A lone tryptophan, on a loop between two strands, is the most distinctive residue of this site on the Mth938 domain-containing protein. The binder is an antibody Fv. All structures and binding outcomes here are computational predictions, and none has been measured.

Target: MTSPEIASLSWGQMKVKGSNTTYKDCKVWPGGSRTWDWRETGTEHSPGVQPADVKEVVEKGVQTLVIGRGMSEALKVPSSTVEYLKKHGIDVRVLQTEQAVKEYNALVAQGVRVGGVFHSTC

Starting design: VH: EVQLVQSGAEVKKPGESLKISCKGSGYRFKLFLIGWVRQMPGKGLEWMGLIDPLFSTTEYSPSFQGQVTISADKSITTAYLQWSSLKASDTAMYYCARNLSPNQGEGTSWGQGTLVTVSS VL: DIVMTQTPLSSPVTLGQPASISCRSSQSLYNEDIGYVLSWLQQRPGQPPRLLIYEASKRASGVPDRFSGSGAGTDFTLKISRVEAEDVGVYYCMQNLEEPYTFGGGTKVEIK

A model of the two together, with the target as the first chain:
């Protein structure tokens, strides 16, 4: 299964190639994508992205996980989440979402098994 | 303040080319979709398509695919709509709109419109 | 393509009285991340369209609270609680859930 390309990004809008759904918050992994529903984990902008938010993507088997922390970088990524990913042998990239999507698509083009979680508003 | 300023009215003959513009200001241009909407005289609104300025990718309504070209130049925060060969049936008001997208929480802004008249 | 059916075609209203405009879509406008992707636009005579309501019920910035939207699934309503002279114009519903984005046929609100 290959990682799907992100086809569109604007404020509060993401499209993933092969998906008919428009996302505001998005999880992607080799072979799929779905809504990143912060209600499932209780996530807020602070303290930010939890290990539970990335666990599903990790379990899909990725080499690299990209975190898009918002167009204005308002979403925090605590060290506990970064350490969780490192423990699982995953190369983590935490970036402003515009930069994160560009990095993610570059990794897709290289054939890397890349996953991500992306926040497309603040 | 978010503003979209469109180029002025055009009077053209069938077969002529035309490129009209929509210049955005007061916001980060690359972060919002720009859509184009046609309104024929006395008629309702028709979505023509959009551009994602960040990716330079376009989507067209099937009714307009191959009839017009949508483009943008991020360096001057301007979107364009162009015809290679106008028809009399292209006579209409054309609007650009910022953030005519599934998520309109940051608002939608409209240009003032460009009247295009095509007559022999 | 999602068909948007808007009624009435014309709504003559006495000043200070309510107006109600209906919009029906040919399929659900629900998106699990955004909600109901249905907007209401106002076009005053000689002016570009203006966003009034997004996500079926949320007022855009600067829109007076006499404008309200409601509905779910395929059935949506725009209400003006007390029509003012400045509310004269054509009102459109719009779906931007699926491309091609589509509009209702419009409802002309006028003072009788």
């Amino acid at each position: 299964m290959t990682s799907p390309e992100i086809a569109s990004l604007s404020w509060g809008q993401m499209k993933v190639k092969g998906s008919n759904t428009t996302y505001k918050d998005c999880k992607v992994w080799p072979g799929g994508s779905r809504t990143w529903d912060w209600r499932e984990t209780g996530t807020e902008h602070s303290p930010g992205v939890q290990p539970a938010d990335v666990k599903e993507v990790v379990e899909k088997g990725v080499q690299t996980l990209v975190i898009g922390r918002g167009m204005s970088e308002a979403l925090k990524v605590p060290s506990s989440t970064v350490e969780y990913l490192k423990k699982h042998g995953i190369d983590v990239r935490v970036l402003q979402t515009e930069q994160a999507v560009k990095e993610y698509n570059a990794l897709v083009a290289q054939g890397v098994r890349v996953g991500g979680v992306f926040h497309s508003t603040c | 303040e978010v503003q979209l300023v469109q180029s002025g009215a055009e009077v053209k003959k069938p077969g002529e080319s035309l490129k009209i513009s929509c210049k955005g200001s007061g916001y980060r241009f690359k972060l919002f979709l720009i859509g184009w909407v046609r309104q024929m005289p006395g008629k309702g609104l028709e979505w023509m398509g959009l551009i994602d300025p960040l990716f330079s990718t376009t989507e067209y309504s099937p009714s307009f695919q191959g009839q017009v070209t949508i483009s943008a130049d991020k360096s001057i925060t301007t979107a364009y709509l162009q015809w290679s060969s106008l028809k009399a049936s292209d006579t209409a008001m054309y609007y650009c709109a910022r953030n005519l997208s599934p998520n309109q929480g940051e608002g939608t802004s409209w240009g003032q419109g460009t009247l295009v008249t095509v007559s022999s | 393509d999602i068909v948007m059916t808007q009624t009435p075609l014309s709504s003559p209203v006495t000043l200070g009285q309510p107006a109600s405009i209906s919009c029906r879509s040919s399929q659900s406008l629900y998106n699990e991340d955004i909600g109901y992707v249905l907007s209401w636009l106002q076009q005053r005579p000689g002016q570009p369209p203006r966003l009034l309501i997004y996500e079926a019920s949320k007022r855009a910035s600067g829109v007076p609270d006499r404008f309200s939207g409601s509905g779910a699934g395929t059935d949506f309503t725009l209400k003006i609680s007390r029509v003012e002279a400045e509310d004269v114009g054509v009102y459109y519903c719009m779906q931007n859930l699926e491309e091609p984005y589509t509009f209702g046929g419009g409802t002309k609100v006028e003072i009788k």

Numbering is sequential along each chain, with no antibody scheme, and the tryptophan is target W11. Each step modifies the running best, initially the starting design.

## Step 1

What does heavy-chain E106G do in CDR-H3?

Result: It is expected to reduce affinity sharply. The glutamate lies against target W11. Glycine leaves no side chain to do so, and the variant cannot be placed reliably on the target.

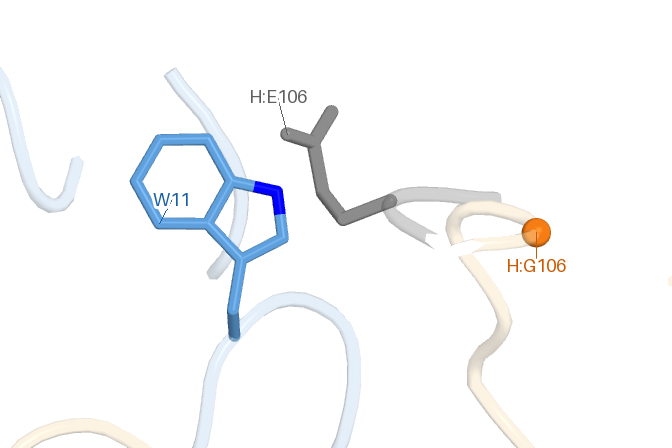
Heavy-chain E106G is overlaid on the earlier pose beside target W11, with the old side chain gray, the new orange and target residues blue. These views use one predicted model apiece and draw its polar contacts as dashes; a bond that most other predictions lack is treated as absent in the text.

## Step 2

How does heavy-chain L33W fare in CDR-H1?

Result: The modelled interaction gets stronger, making this the running best. Leucine touches target S10, whereas tryptophan spans target S8, S10, Q13 and K15. Heavy-chain N99 and S101 also gain hydrogen bonds to target Q13. Broader coverage probably outweighs a lost hydrogen bond to target S8.

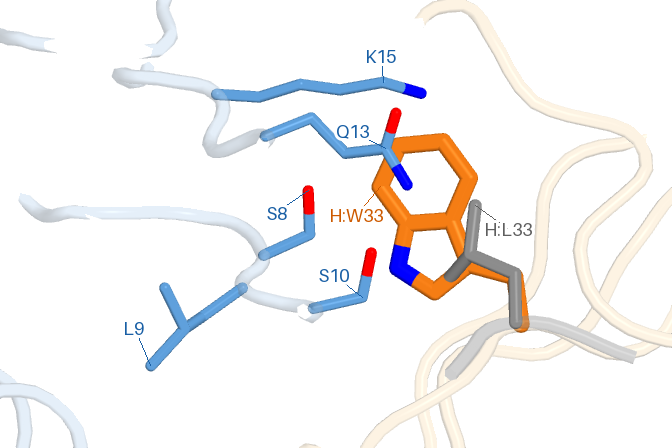
Heavy-chain L33W is shown with target S8, S10, Q13 and K15.

## Step 3

What follows from heavy-chain L54I in CDR-H2?

Result: Predicted affinity is about the same, so the running best stays. Both isomers rest against target L9 and E98, suggesting that either branching pattern fits.

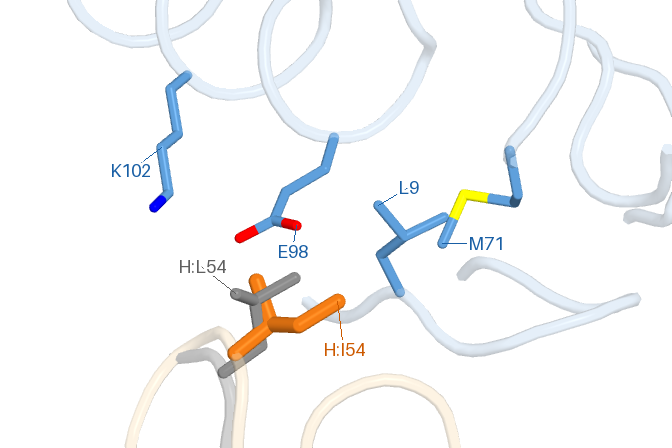
Heavy-chain L54I appears beside target L9 and E98.

## Step 4

How does heavy-chain L31F + heavy-chain N99T + light-chain L97V compare?

Result: It scores far below the running best. The antibody shifts pose, and heavy-chain residue 31 trades its backbone hydrogen bond with target W11 for contacts with target K55, E56 and E59. Heavy-chain residue 99 loses its bond to target Q13, while light-chain residue 97 has no stable contact either way. No single substitution can be blamed.

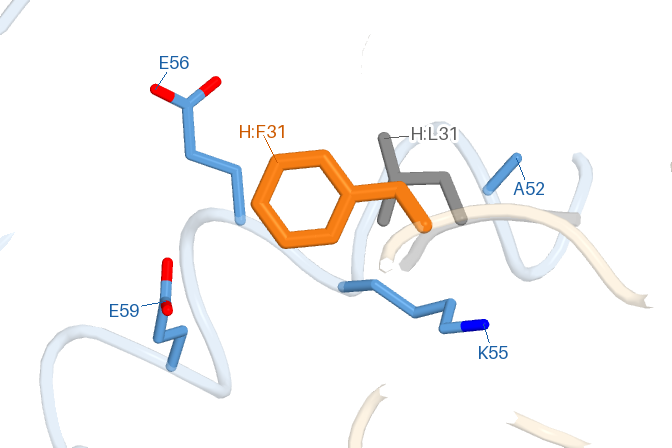
Heavy-chain L31F is shown in an overlay with target K55, E56 and E59.

## Step 5

What happens with light-chain I34F in CDR-L1?

Result: It is expected to enhance affinity and is carried forward. Isoleucine only grazes target T22, but phenylalanine lies along target T22, Y23 and K24. The larger, flat ring appears to cover loop surface that isoleucine cannot reach.

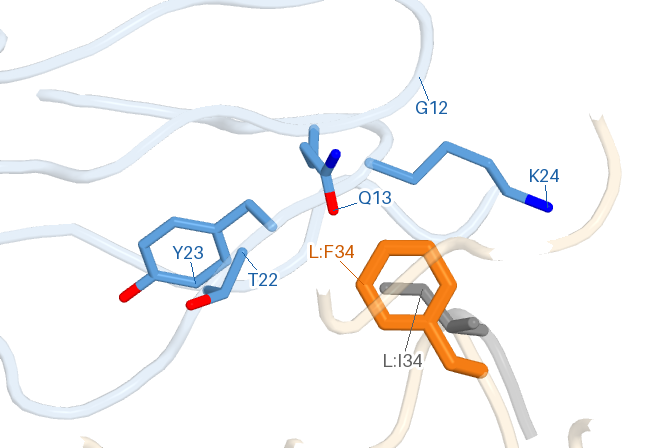
Light-chain I34F is drawn with target T22, Y23 and K24.

## Step 6

What is the effect of heavy-chain E106I?

Result: The modelled interaction gets much weaker. The pose changes, and isoleucine does not keep the contact with target W11. Since glycine also fares badly, glutamate's reach and polar tip probably matter more than hydrophobic bulk.

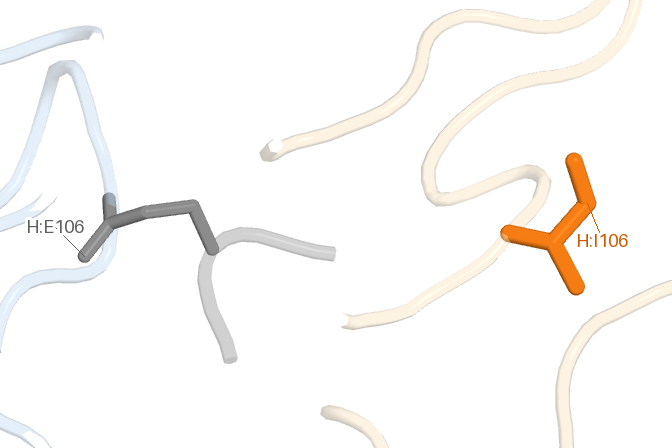
Heavy-chain E106I is shown with the two binders overlaid.

## Step 7

How does heavy-chain W33L + L54I + F55L fare?

Result: The combination scores above the running best and replaces it. Heavy-chain L33 again touches only target S10, and heavy-chain I54 keeps target L9 and E98. Heavy-chain L55 gives up target A7 and L9, retains S8 and V101, and adds K102. Elsewhere, heavy-chain K30 settles against target E98.

Leucine at heavy-chain 55 may fit better between the target's strand and helix, but that substitution is not tested alone.

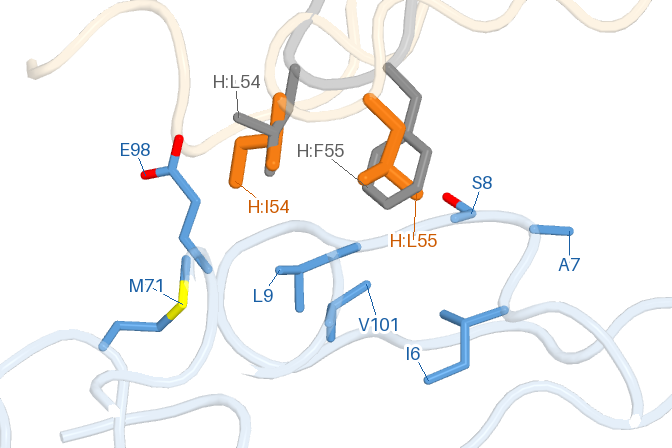
Heavy-chain L54I + F55L appears with target S8, L9, E98 and V101.

## Step 8

What does light-chain D33S do in CDR-L1?

Result: It is expected to reduce affinity. Aspartate hydrogen-bonds to target T35 and the backbone of target K24, while serine only brushes them. The shorter hydroxyl side chain seems unable to bridge the two.

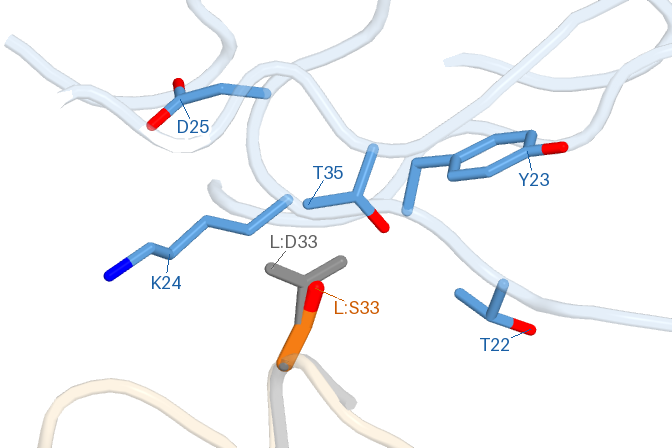
Light-chain D33S is shown near target Y23, K24 and T35.

## Step 9

Where does heavy-chain L55F + E106G stand?

Result: It scores far below the running best. Phenylalanine regains target A7 and L9 but loses K102. Glycine gives up both packing and a hydrogen bond with target W11. Step 1 suggests that E106G could explain much of the drop.

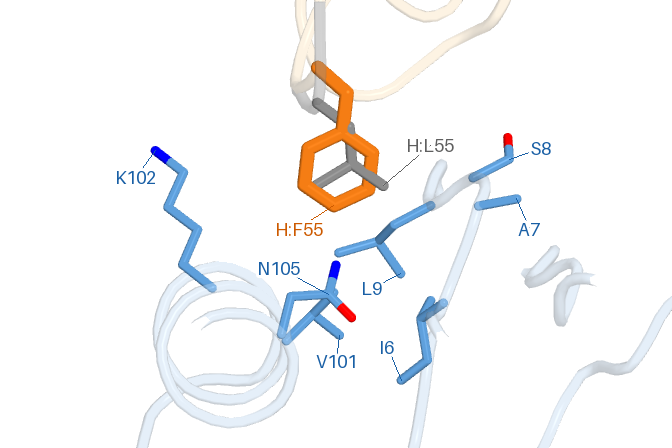
Heavy-chain L55F is drawn among target A7, S8, L9, V101 and K102.

## Step 10

What comes of heavy-chain F32M + L33Y in CDR-H1?

Result: The modelled interaction gets weaker. Tyrosine hydrogen-bonds to target S8 and covers more surface than leucine, but methionine scarcely reaches target W11, where phenylalanine sits snugly. Losing that aromatic contact may outweigh the gains, though the two effects are not separated.

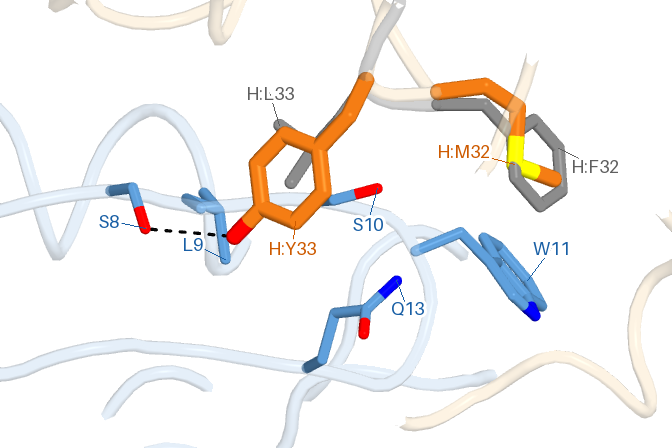
Heavy-chain F32M + L33Y appears with target S8, S10, W11 and Q13.

## Step 11

How does heavy-chain D52H compare in CDR-H2?

Result: It scores about level with the running best and is not kept. Aspartate hydrogen-bonds to target S8 and the L9 backbone. Histidine instead leans on target S8 and bonds to S10, apparently an even trade.

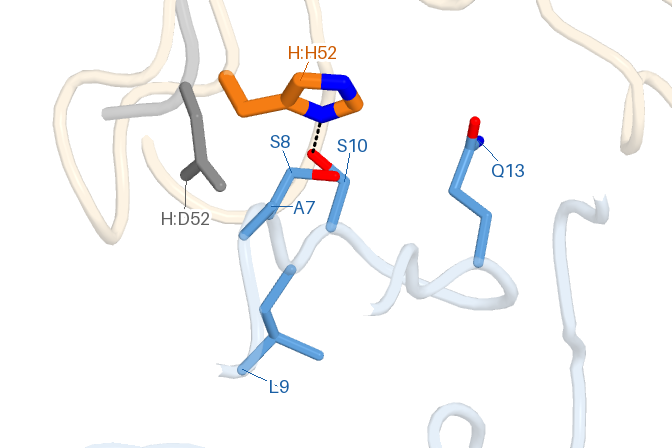
Heavy-chain D52H is shown beside target S8, L9 and S10.

## Step 12

What happens with heavy-chain G105E + light-chain N96L?

Result: The pair is expected to enhance affinity and joins the running best. Neither original residue holds a stable target contact. The new CDR-H3 glutamate just grazes target K24, and the CDR-L3 leucine makes no lasting contact. Heavy-chain N99 and N103 regain hydrogen bonds to target Q13. Charge attraction or loop reshaping may contribute, but direct contacts do not explain the gain.

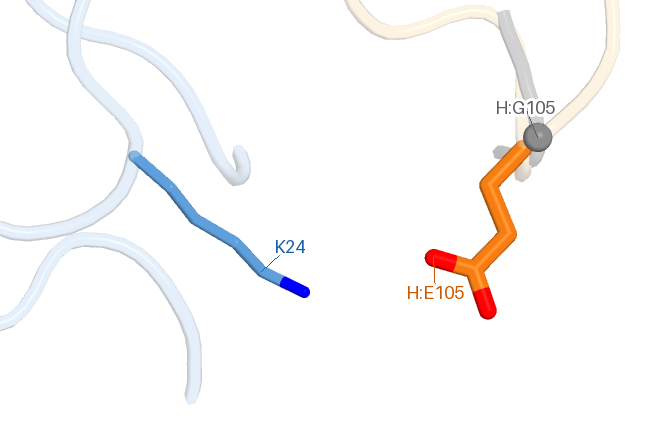
Heavy-chain G105E is drawn with target K24.

## Step 13

What does light-chain E99V do in CDR-L3?

Result: Predicted affinity is essentially unchanged, and glutamate stays. Valine loses the salt bridge to target K15, but heavy-chain E59 forms one instead, which plausibly compensates.

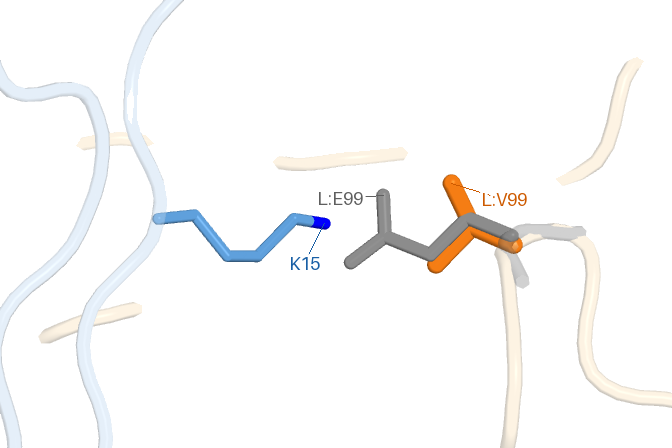
Light-chain E99V appears beside target K15.

## Step 14

How does heavy-chain L31K + light-chain F34L + light-chain L97I fare?

Result: The modelled interaction gets much weaker. Lysine preserves the backbone bond and packing with target W11, and light-chain residue 97 still only skims target N20. Light-chain L34 keeps target K24 but loses T22 and Y23. Heavy-chain K30 also loses its packing against target E98 and nears the like-charged target K102. Lost ring coverage and repulsion may both contribute.

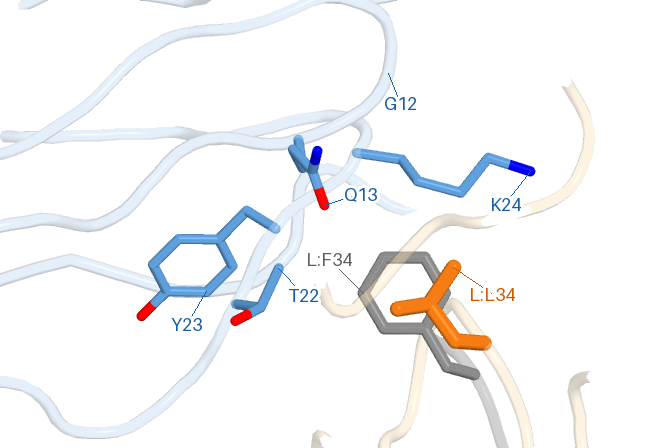
Light-chain F34L is shown with target T22, Y23 and K24.

## Step 15

What follows from heavy-chain D52N + P102H?

Result: This pair is expected to reduce affinity. Asparagine keeps the hydrogen bond to the target L9 backbone but loses the one to S8. In CDR-H3, histidine retains proline's contact with target T22 and adds hydrogen bonds to T22 and Q13, while heavy-chain N99 loses its bond to target Q13. Losing aspartate's charge or proline's rigidity could be responsible.

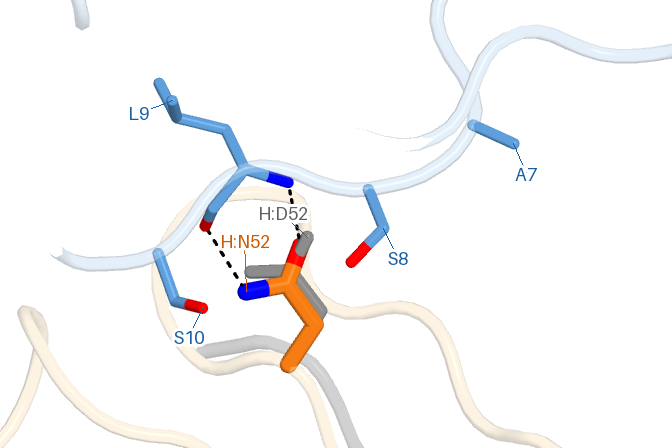
Heavy-chain D52N is drawn beside target S8 and L9.

## Step 16

What is the effect of light-chain L97F in CDR-L3?

Result: The modelled interaction holds about steady, so the running best stays. Both side chains only brush target N20, so the ring probably has little to engage.

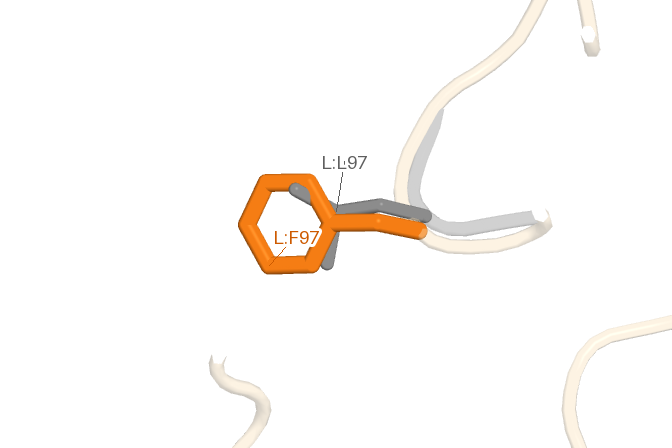
Light-chain L97F is shown in close-up.

## The overall best

The design from step 12 is the overall best and scores far above the start. It carries heavy-chain L54I + F55L + G105E and light-chain I34F + N96L.

Final design: VH: EVQLVQSGAEVKKPGESLKISCKGSGYRFKLFLIGWVRQMPGKGLEWMGLIDPILSTTEYSPSFQGQVTISADKSITTAYLQWSSLKASDTAMYYCARNLSPNQEEGTSWGQGTLVTVSS VL: DIVMTQTPLSSPVTLGQPASISCRSSQSLYNEDFGYVLSWLQQRPGQPPRLLIYEASKRASGVPDRFSGSGAGTDFTLKISRVEAEDVGVYYCMQLLEEPYTFGGGTKVEIK

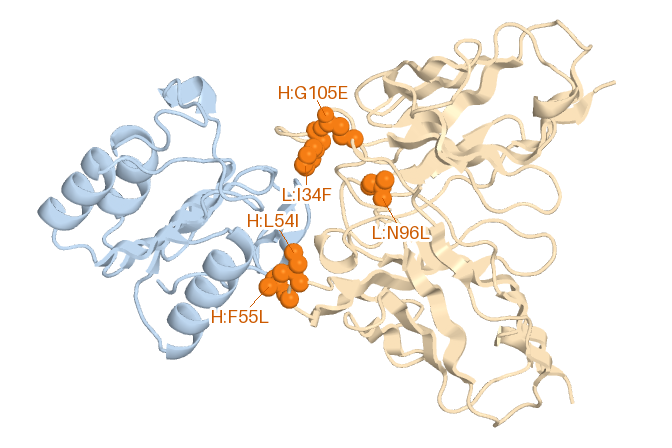
The final complex shows the target in pale blue and the binder in pale orange, with side chains that differ from the start as orange spheres.

## What this target wants

Around target W11, the predictions favor a glutamate at heavy-chain 106, a backbone hydrogen bond from heavy-chain 31 and probably an aromatic ring at heavy-chain 32. Along target T22 to K24, they favor phenylalanine at light-chain 34 beside a hydrogen-bonding aspartate at light-chain 33.

Where the target's S8 strand meets its E98 helix, the best-scoring design uses branched aliphatic residues at heavy-chain 54 and 55, with a salt bridge from heavy-chain K30. Heavy-chain 52 accepts aspartate or histidine, and polar CDR-H3 residues engage target Q13. Heavy-chain 33 favors tryptophan as a single substitution, although the best combination has leucine. Light-chain 97 and 99 appear tolerant.

The predictions argue against glycine or isoleucine at heavy-chain 106 and serine at light-chain 33. Combinations that remove the ring at heavy-chain 32 or light-chain 34 are also expected to reduce affinity, even when they add hydrogen bonds elsewhere.